# Fitting a nanobody to the loops and strands of a cupin domain

Charged side chains are comfortable in water, while hydrocarbon side chains favor burial. This site on a bacterial cupin type-2 domain-containing protein presents both, with lysine-rich loops beside strands bearing isoleucine, valine and methionine, and a nanobody has to accommodate them together. All structures and binding outcomes here are computed, not measured.

Target sequence: MNKYLKNSQTFESSCIPKTVNASIAVLSPKKDKDFIVRKVTLAIDGSMPNHINEIQHQQYVLKGEAKVIVGDEEYHAKAGDFIYIPAGVAHKYDACYGSEYEFLCMITTKEDKISML

Starting nanobody: QVQLVETGGGLVQPGGSLRLSCTASGFFSLNATENWVRQAPGKGLEWLSSIDTLYGDITYADSVKGRFTISRDNAKNTLYLQMNSLQPDDTAVYFCARSRDYSKPREAAYWGQGTQVTVSS

Predicted structure:
């Protein structure tokens, strides 16, 4: 394995609790604990139900399309889009456009308590 | 608000086994460090083991290595401590604890109420 350069497909994925076909892979190294970058993938027709995070999330869409609701706003998100989720703001995702949906999710090292609505 | 509840304590004979559970309710987290800590009568807190929900890394104090096993069931949002070969010196109140910051894994911010383990013949 390369010391500094790794393809994101080589990282192990795990299922995200309480979702439909959503998985997460942690890309950040164990030793540098300033922030955490994760790759989230929703399979075709996958979804993340309406939920709240205790900390903010910043996201960059890598591929595919999804219906994304943040607070009262509904968006058709696609590759290249950037999404800001303020702390405490409810949001949900549906990969309902015939493709998988994949994004980077960036958070701080603070514990992110997740509450389903 | 945040609730951690320990169960599974009790009276056990030397050489026996117990499994402690710690359940968090109302939320889950994908970037937490969870700990088992104990306090024997008249003594300070002793860290026993940690598990990291981000990478799954596990560490143990030398005093329990080989006898205790930490594990987690993500579907049940429950932390476990399997304790084998228990001896009278293991008598203590056992706590689960959780950090608020992944970069500071042993700086606990949340504690359960504790569960008593008594090892006596």

Numbering is sequential along each chain and follows no antibody scheme. Each variant is made from and compared with the current lead, the best design so far.

## CDR3 and the target's charged loop

Can I order R100E with D101Y without worrying about losing binding? No, predicted binding drops sharply. In the starting binder, R100 makes a backbone-to-backbone hydrogen bond with target E111, and D101 hydrogen-bonds to target T109. The variant cannot be placed reliably. Removing the positive charge near target K113 might seem helpful, but the new glutamate could repel target E111, and tyrosine may be too bulky. Either edit could be responsible.

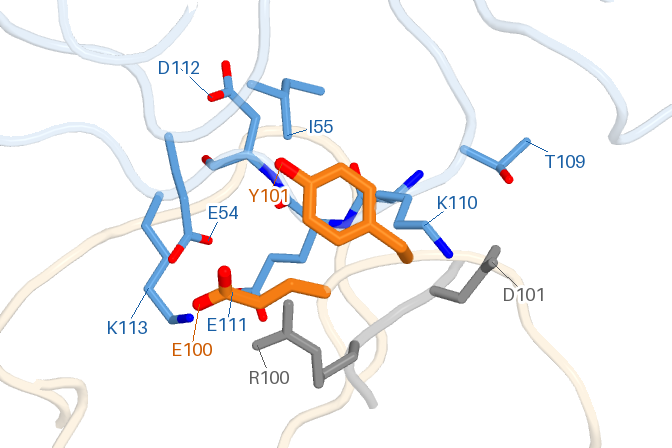
R100E and D101Y are overlaid on the earlier pose near target T109, E111 and K113, with old side chains gray, new ones orange and target residues blue. Dashes in these pictures mark polar contacts in a single prediction; only those that persist from model to model count as bonds in the text.

Is binding lost with Y102R? Yes, it is predicted to decline. Binder Y102 rests against target K33 and T109 and pairs its backbone with that of T109. With arginine, no dependable pose emerges, so contacts cannot establish the cause.

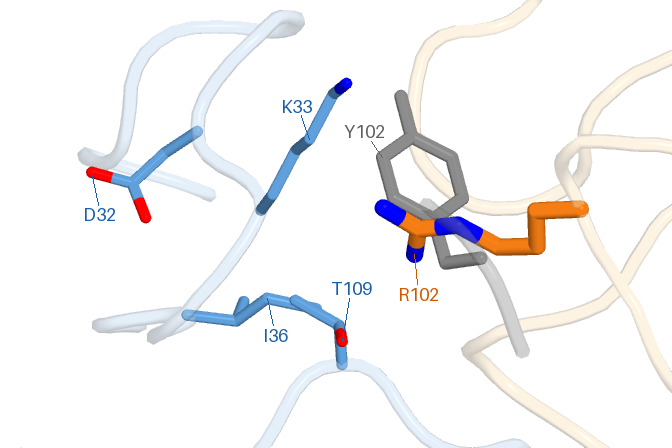
Y102R is shown beside target K33, I36 and T109.

Would S99P be considered an affinity-maturing edit? Yes, predicted affinity rises greatly, and this variant becomes the current lead. Serine and proline both merely graze target E111, suggesting an indirect effect on how the loops sit. Binder Q3 and S29 gain hydrogen bonds to target K113 and E111 respectively, and binder D101 now meets target K110. Meanwhile, target K113 loses its packing with binder V2 and its hydrogen bond with binder Y110.

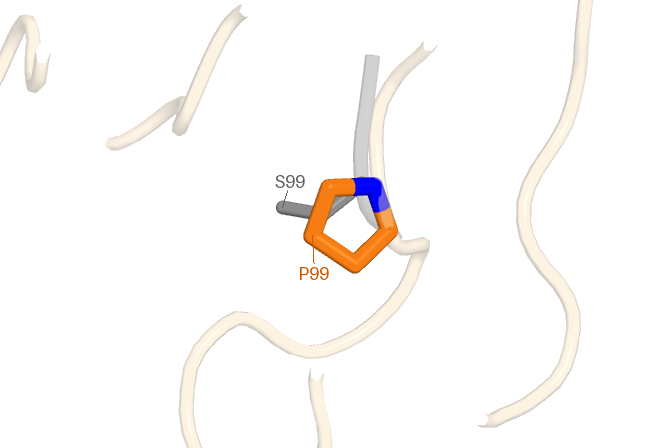
S99P is shown with no target residue close enough to draw.

Can I order T33I with Y102R without risking binding? Yes, binding should improve by prediction, and both edits are carried forward. Binder position 33, in CDR1, has no lasting target contact before or after. Binder R102 keeps the backbone bond and packing with target T109 but gives up tyrosine's contacts with target K33 and I36. These contacts do not explain the gain. The earlier Y102R variant lacked P99 as well as I33, so T33I cannot take sole credit.

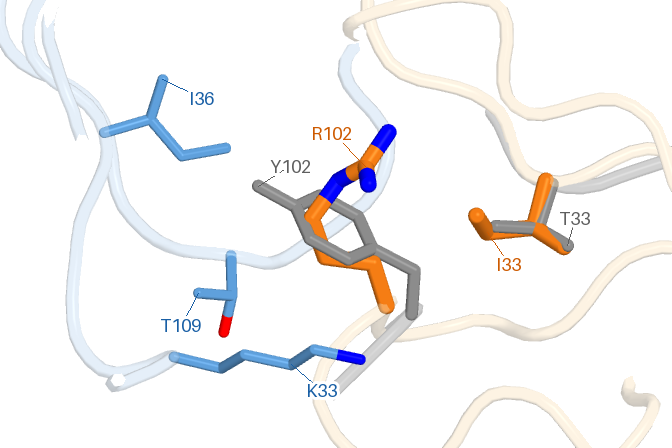
T33I and Y102R are shown with target K33, I36 and T109.

## CDR1 and CDR2 across the loops and strands

Is binding lost with S29R? Yes, computed binding falls steeply. Binder S29 nestles against target E111, hydrogen-bonding to it and to the backbone of target D112. The variant has no trustworthy pose. A long arginine probably cannot fit where a small hydroxyl reaches the target's main chain.

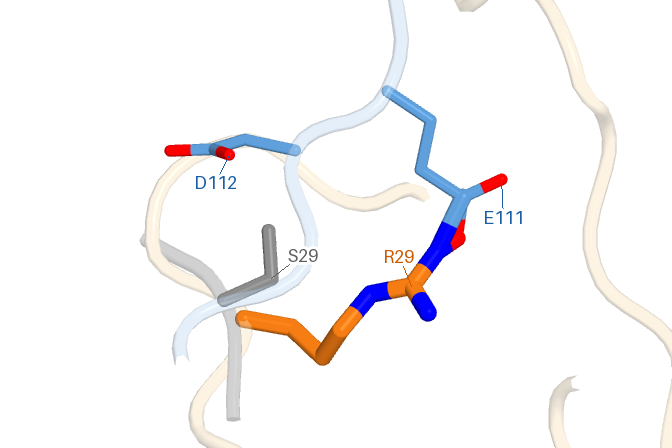
S29R is shown beside target E111 and D112.

Would L30K count as affinity-maturing? No, it severely erodes predicted affinity. Binder L30 lies against target P17, I24 and I114, all nonpolar. The lysine variant finds no convincing placement, plausibly because burying its charge there would strip away water with little compensation.

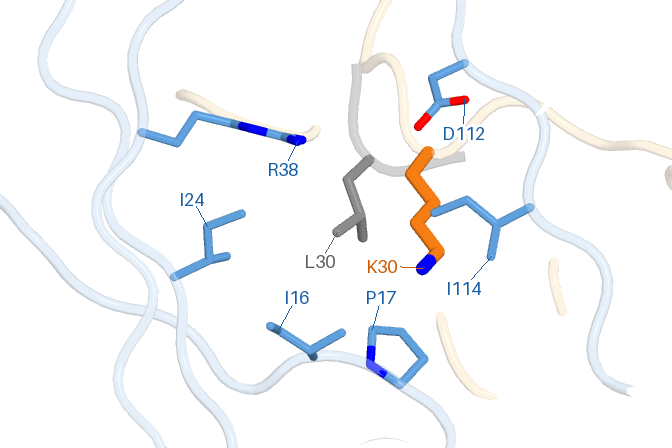
L30K is overlaid on the earlier pose among target P17, I24, R38 and I114.

Can I order D57E without worrying about binding? Yes, binding is expected to hold steady, though the current lead stays. Binder D57 forms a salt bridge with target K30, whereas the longer glutamate keeps no stable contact. The bridge therefore seems to contribute little, as is common for ion pairs that compete with water.

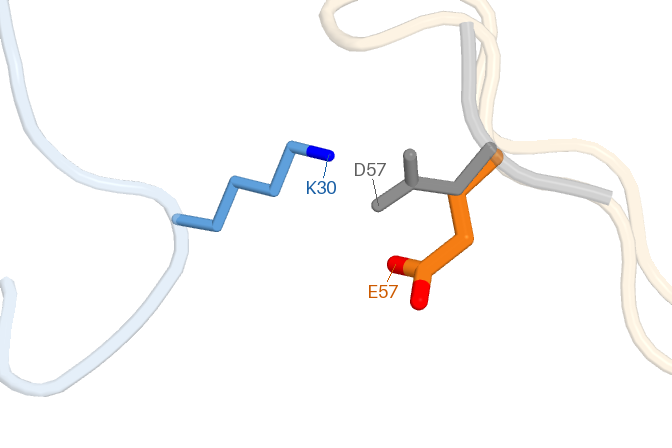
D57E is shown with target K30.

Does S29I cost binding? Yes, the predicted decline is large. Isoleucine touches target E111 and K113 but lacks serine's hydrogen bonds to target E111 and D112. Binder N31 and A32 also lose their packing against E111, and binder G26 loses its bond to target S115. Together with S29R, this suggests that the position needs a small, polar side chain.

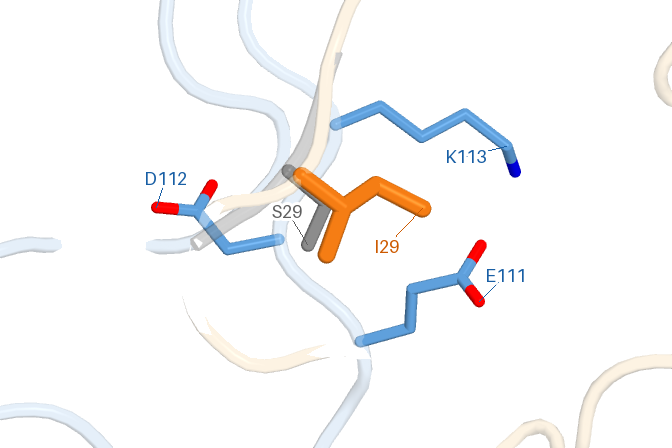
S29I is shown beside target E111, D112 and K113.

Would L54V mature affinity? No, modelled affinity stays about flat, and the edit is not kept. Binder L54 covers target V26 and I36, while the shorter valine reaches only V26. Binder L30 also slips away from target P17. Partial nonpolar coverage apparently suffices here.

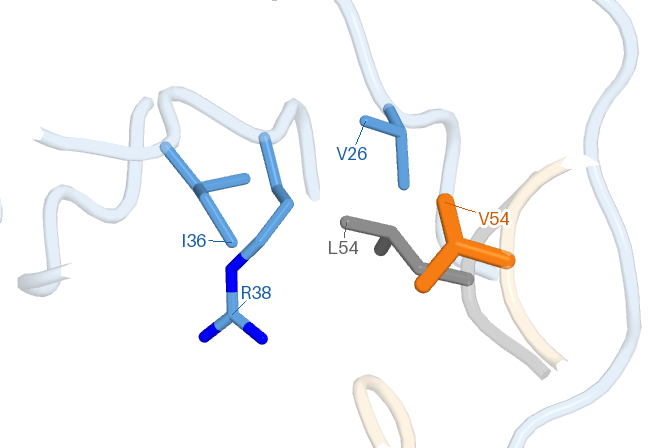
L54V is shown near target V26, I36 and R38.

## The target's C-terminal stretch and neighboring lysines

Can I order R102L without sacrificing binding? No, binding is predicted to drop. Leucine retains arginine's backbone bond and packing with target T109 and adds contact with target E111, but binder D101 stops packing against target T109 and K110. A branched, nonpolar side chain may seat this loop less well on a polar surface.

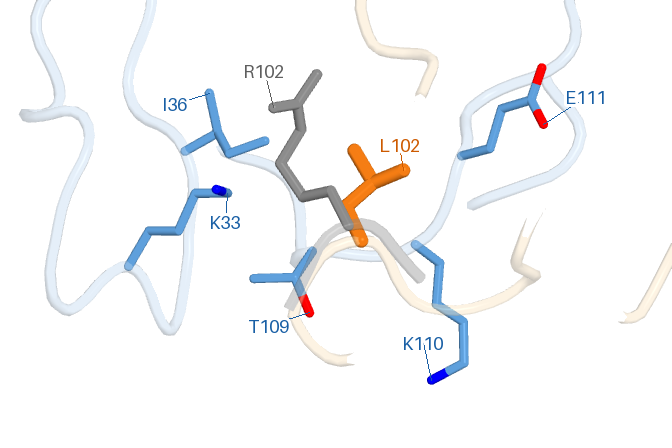
R102L is shown with target K33, T109, K110 and E111.

Is binding lost with P99K and S103Q together? No, it is preserved in the prediction, and the current lead stands. Lysine, like proline, only brushes target E111. Where binder S103 hardly reaches target T109, glutamine packs against it and bonds to the backbone of target K33. Elsewhere, binder Q3 gains a hydrogen bond to target K113, and binder S29 loses one to E111. Proline is thus replaceable in this combination, though the edits may offset each other.

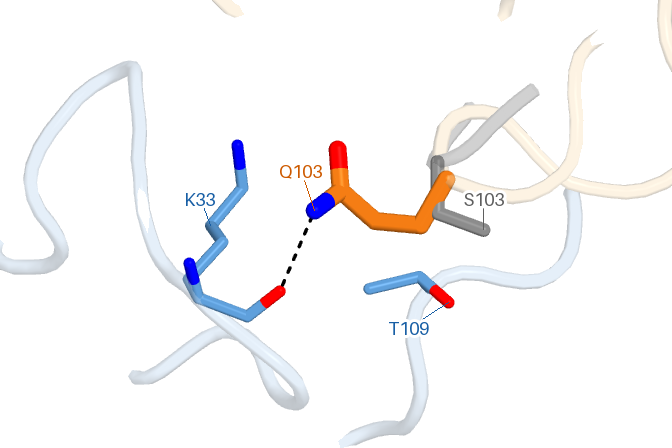
S103Q is shown beside target K33 and T109.

Would F28M with R98S be considered affinity-maturing? No, the pair erodes computed affinity heavily. Binder F28 spans target P17, K18, I114 and M116. Methionine keeps the backbone bond to I114 and most of that packing but misses M116. Binder R98 forms a salt bridge with target E111, which serine cannot replace. Lost aromatic coverage, lost charge pairing or both could explain the fall.

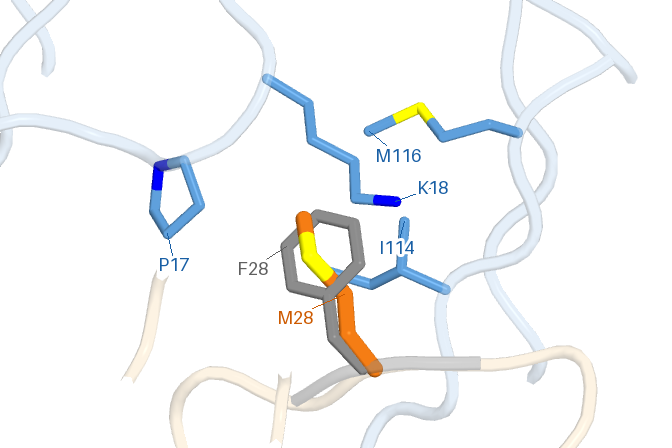
F28M is shown among target P17, K18, I114 and M116.

Can I order D57S and still keep binding? Yes, predicted binding holds roughly level, and the current lead is unchanged. Serine replaces the salt bridge to target K30 with a hydrogen bond, while binder S29 loses its bond to target E111. As with D57E, the ion pair looks dispensable.

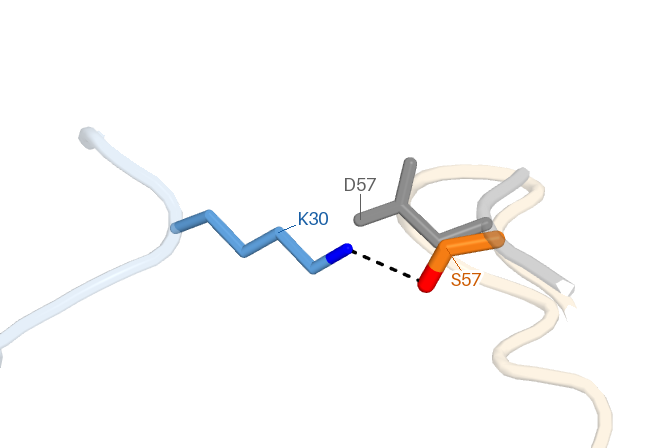
D57S is shown with target K30.

Is binding lost with F27N? Yes, modelled binding declines. Binder F27 lies against target K113. Asparagine touches both K113 and target I114, but binder G26 and S29 lose hydrogen bonds to target S115 and E111 respectively. A broad ring probably suits lysine's long side chain better and helps position CDR1.

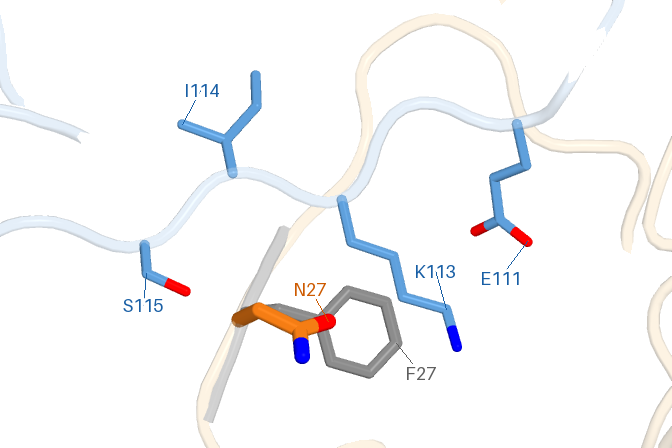
F27N is shown near target K113, I114 and S115.

Would S103R be an affinity-maturing edit? Yes, predicted affinity improves, and the edit joins the current lead. Serine scarcely meets target T109, whereas arginine hydrogen-bonds to it and packs against both T109 and target K33. Its reach and polar tip seem to outweigh the like charge of K33 and a lost contact between binder V2 and target K113.

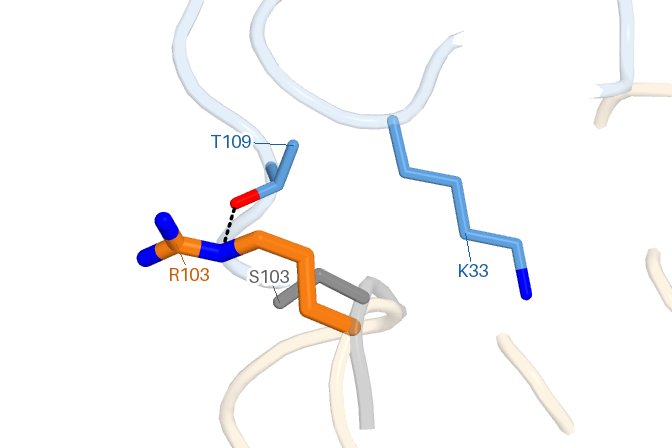
S103R is shown beside target K33 and T109.

Can I order R102K without worrying about losing binding? No, binding is expected to drop. Lysine still touches target T109 but trades the backbone pairing there for a hydrogen bond to the backbone of target D32. Binder R103 also stops packing against T109. Since the charge is unchanged, side-chain shape and its effect on the loop probably matter, as R102L also suggests.

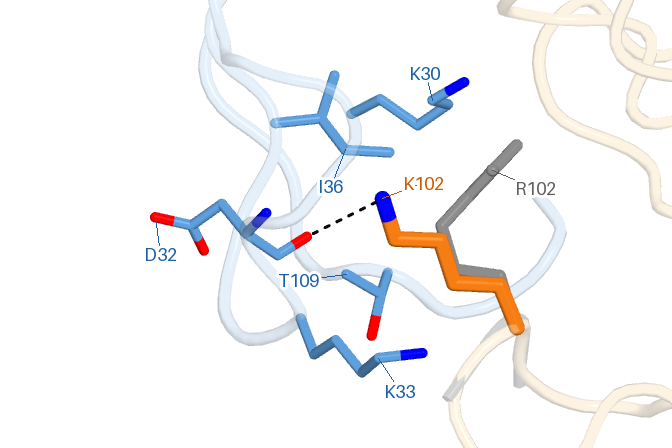
R102K is shown with target D32, K33 and T109.

## The whole interface

The best design overall carries T33I, S99P, Y102R and S103R, and is predicted to bind far better than the start.

Final nanobody: QVQLVETGGGLVQPGGSLRLSCTASGFFSLNAIENWVRQAPGKGLEWLSSIDTLYGDITYADSVKGRFTISRDNAKNTLYLQMNSLQPDDTAVYFCARPRDRRKPREAAYWGQGTQVTVSS

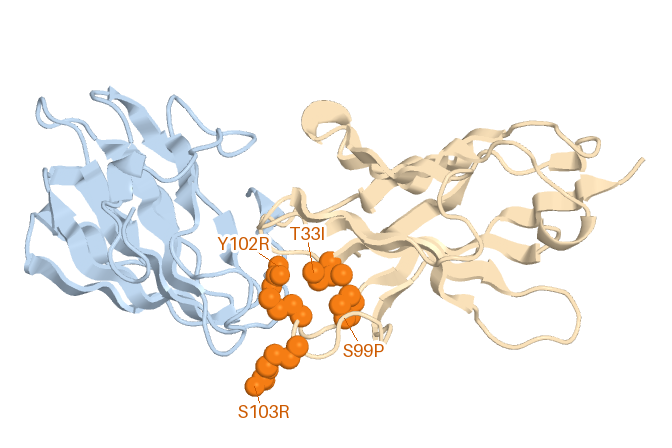
The final complex shows the target in pale blue and the binder in pale orange, with side chains that differ from the start as orange spheres.

The predictions favor a binder whose CDR1 and CDR3 hydrogen-bond along the target's backbone from T109 to I114. In CDR1, they favor small, polar S29, nonpolar L30 and aromatic F27. Aromatic F28 and positively charged R98 are best retained together, since their contributions are not separated.

In CDR3, the predictions favor proline over serine at 99, retention of the R100 and D101 pair, and a long hydrogen-bond donor, arginine, at 103. With binder I33 and P99 present, arginine at 102 outperforms leucine and lysine. CDR2 is more tolerant where sampled, accepting valine at 54 and glutamate or serine at 57. The clearest things to avoid in the binder are bulk at 29, charge at 30, and the paired edits R100E with D101Y and F28M with R98S.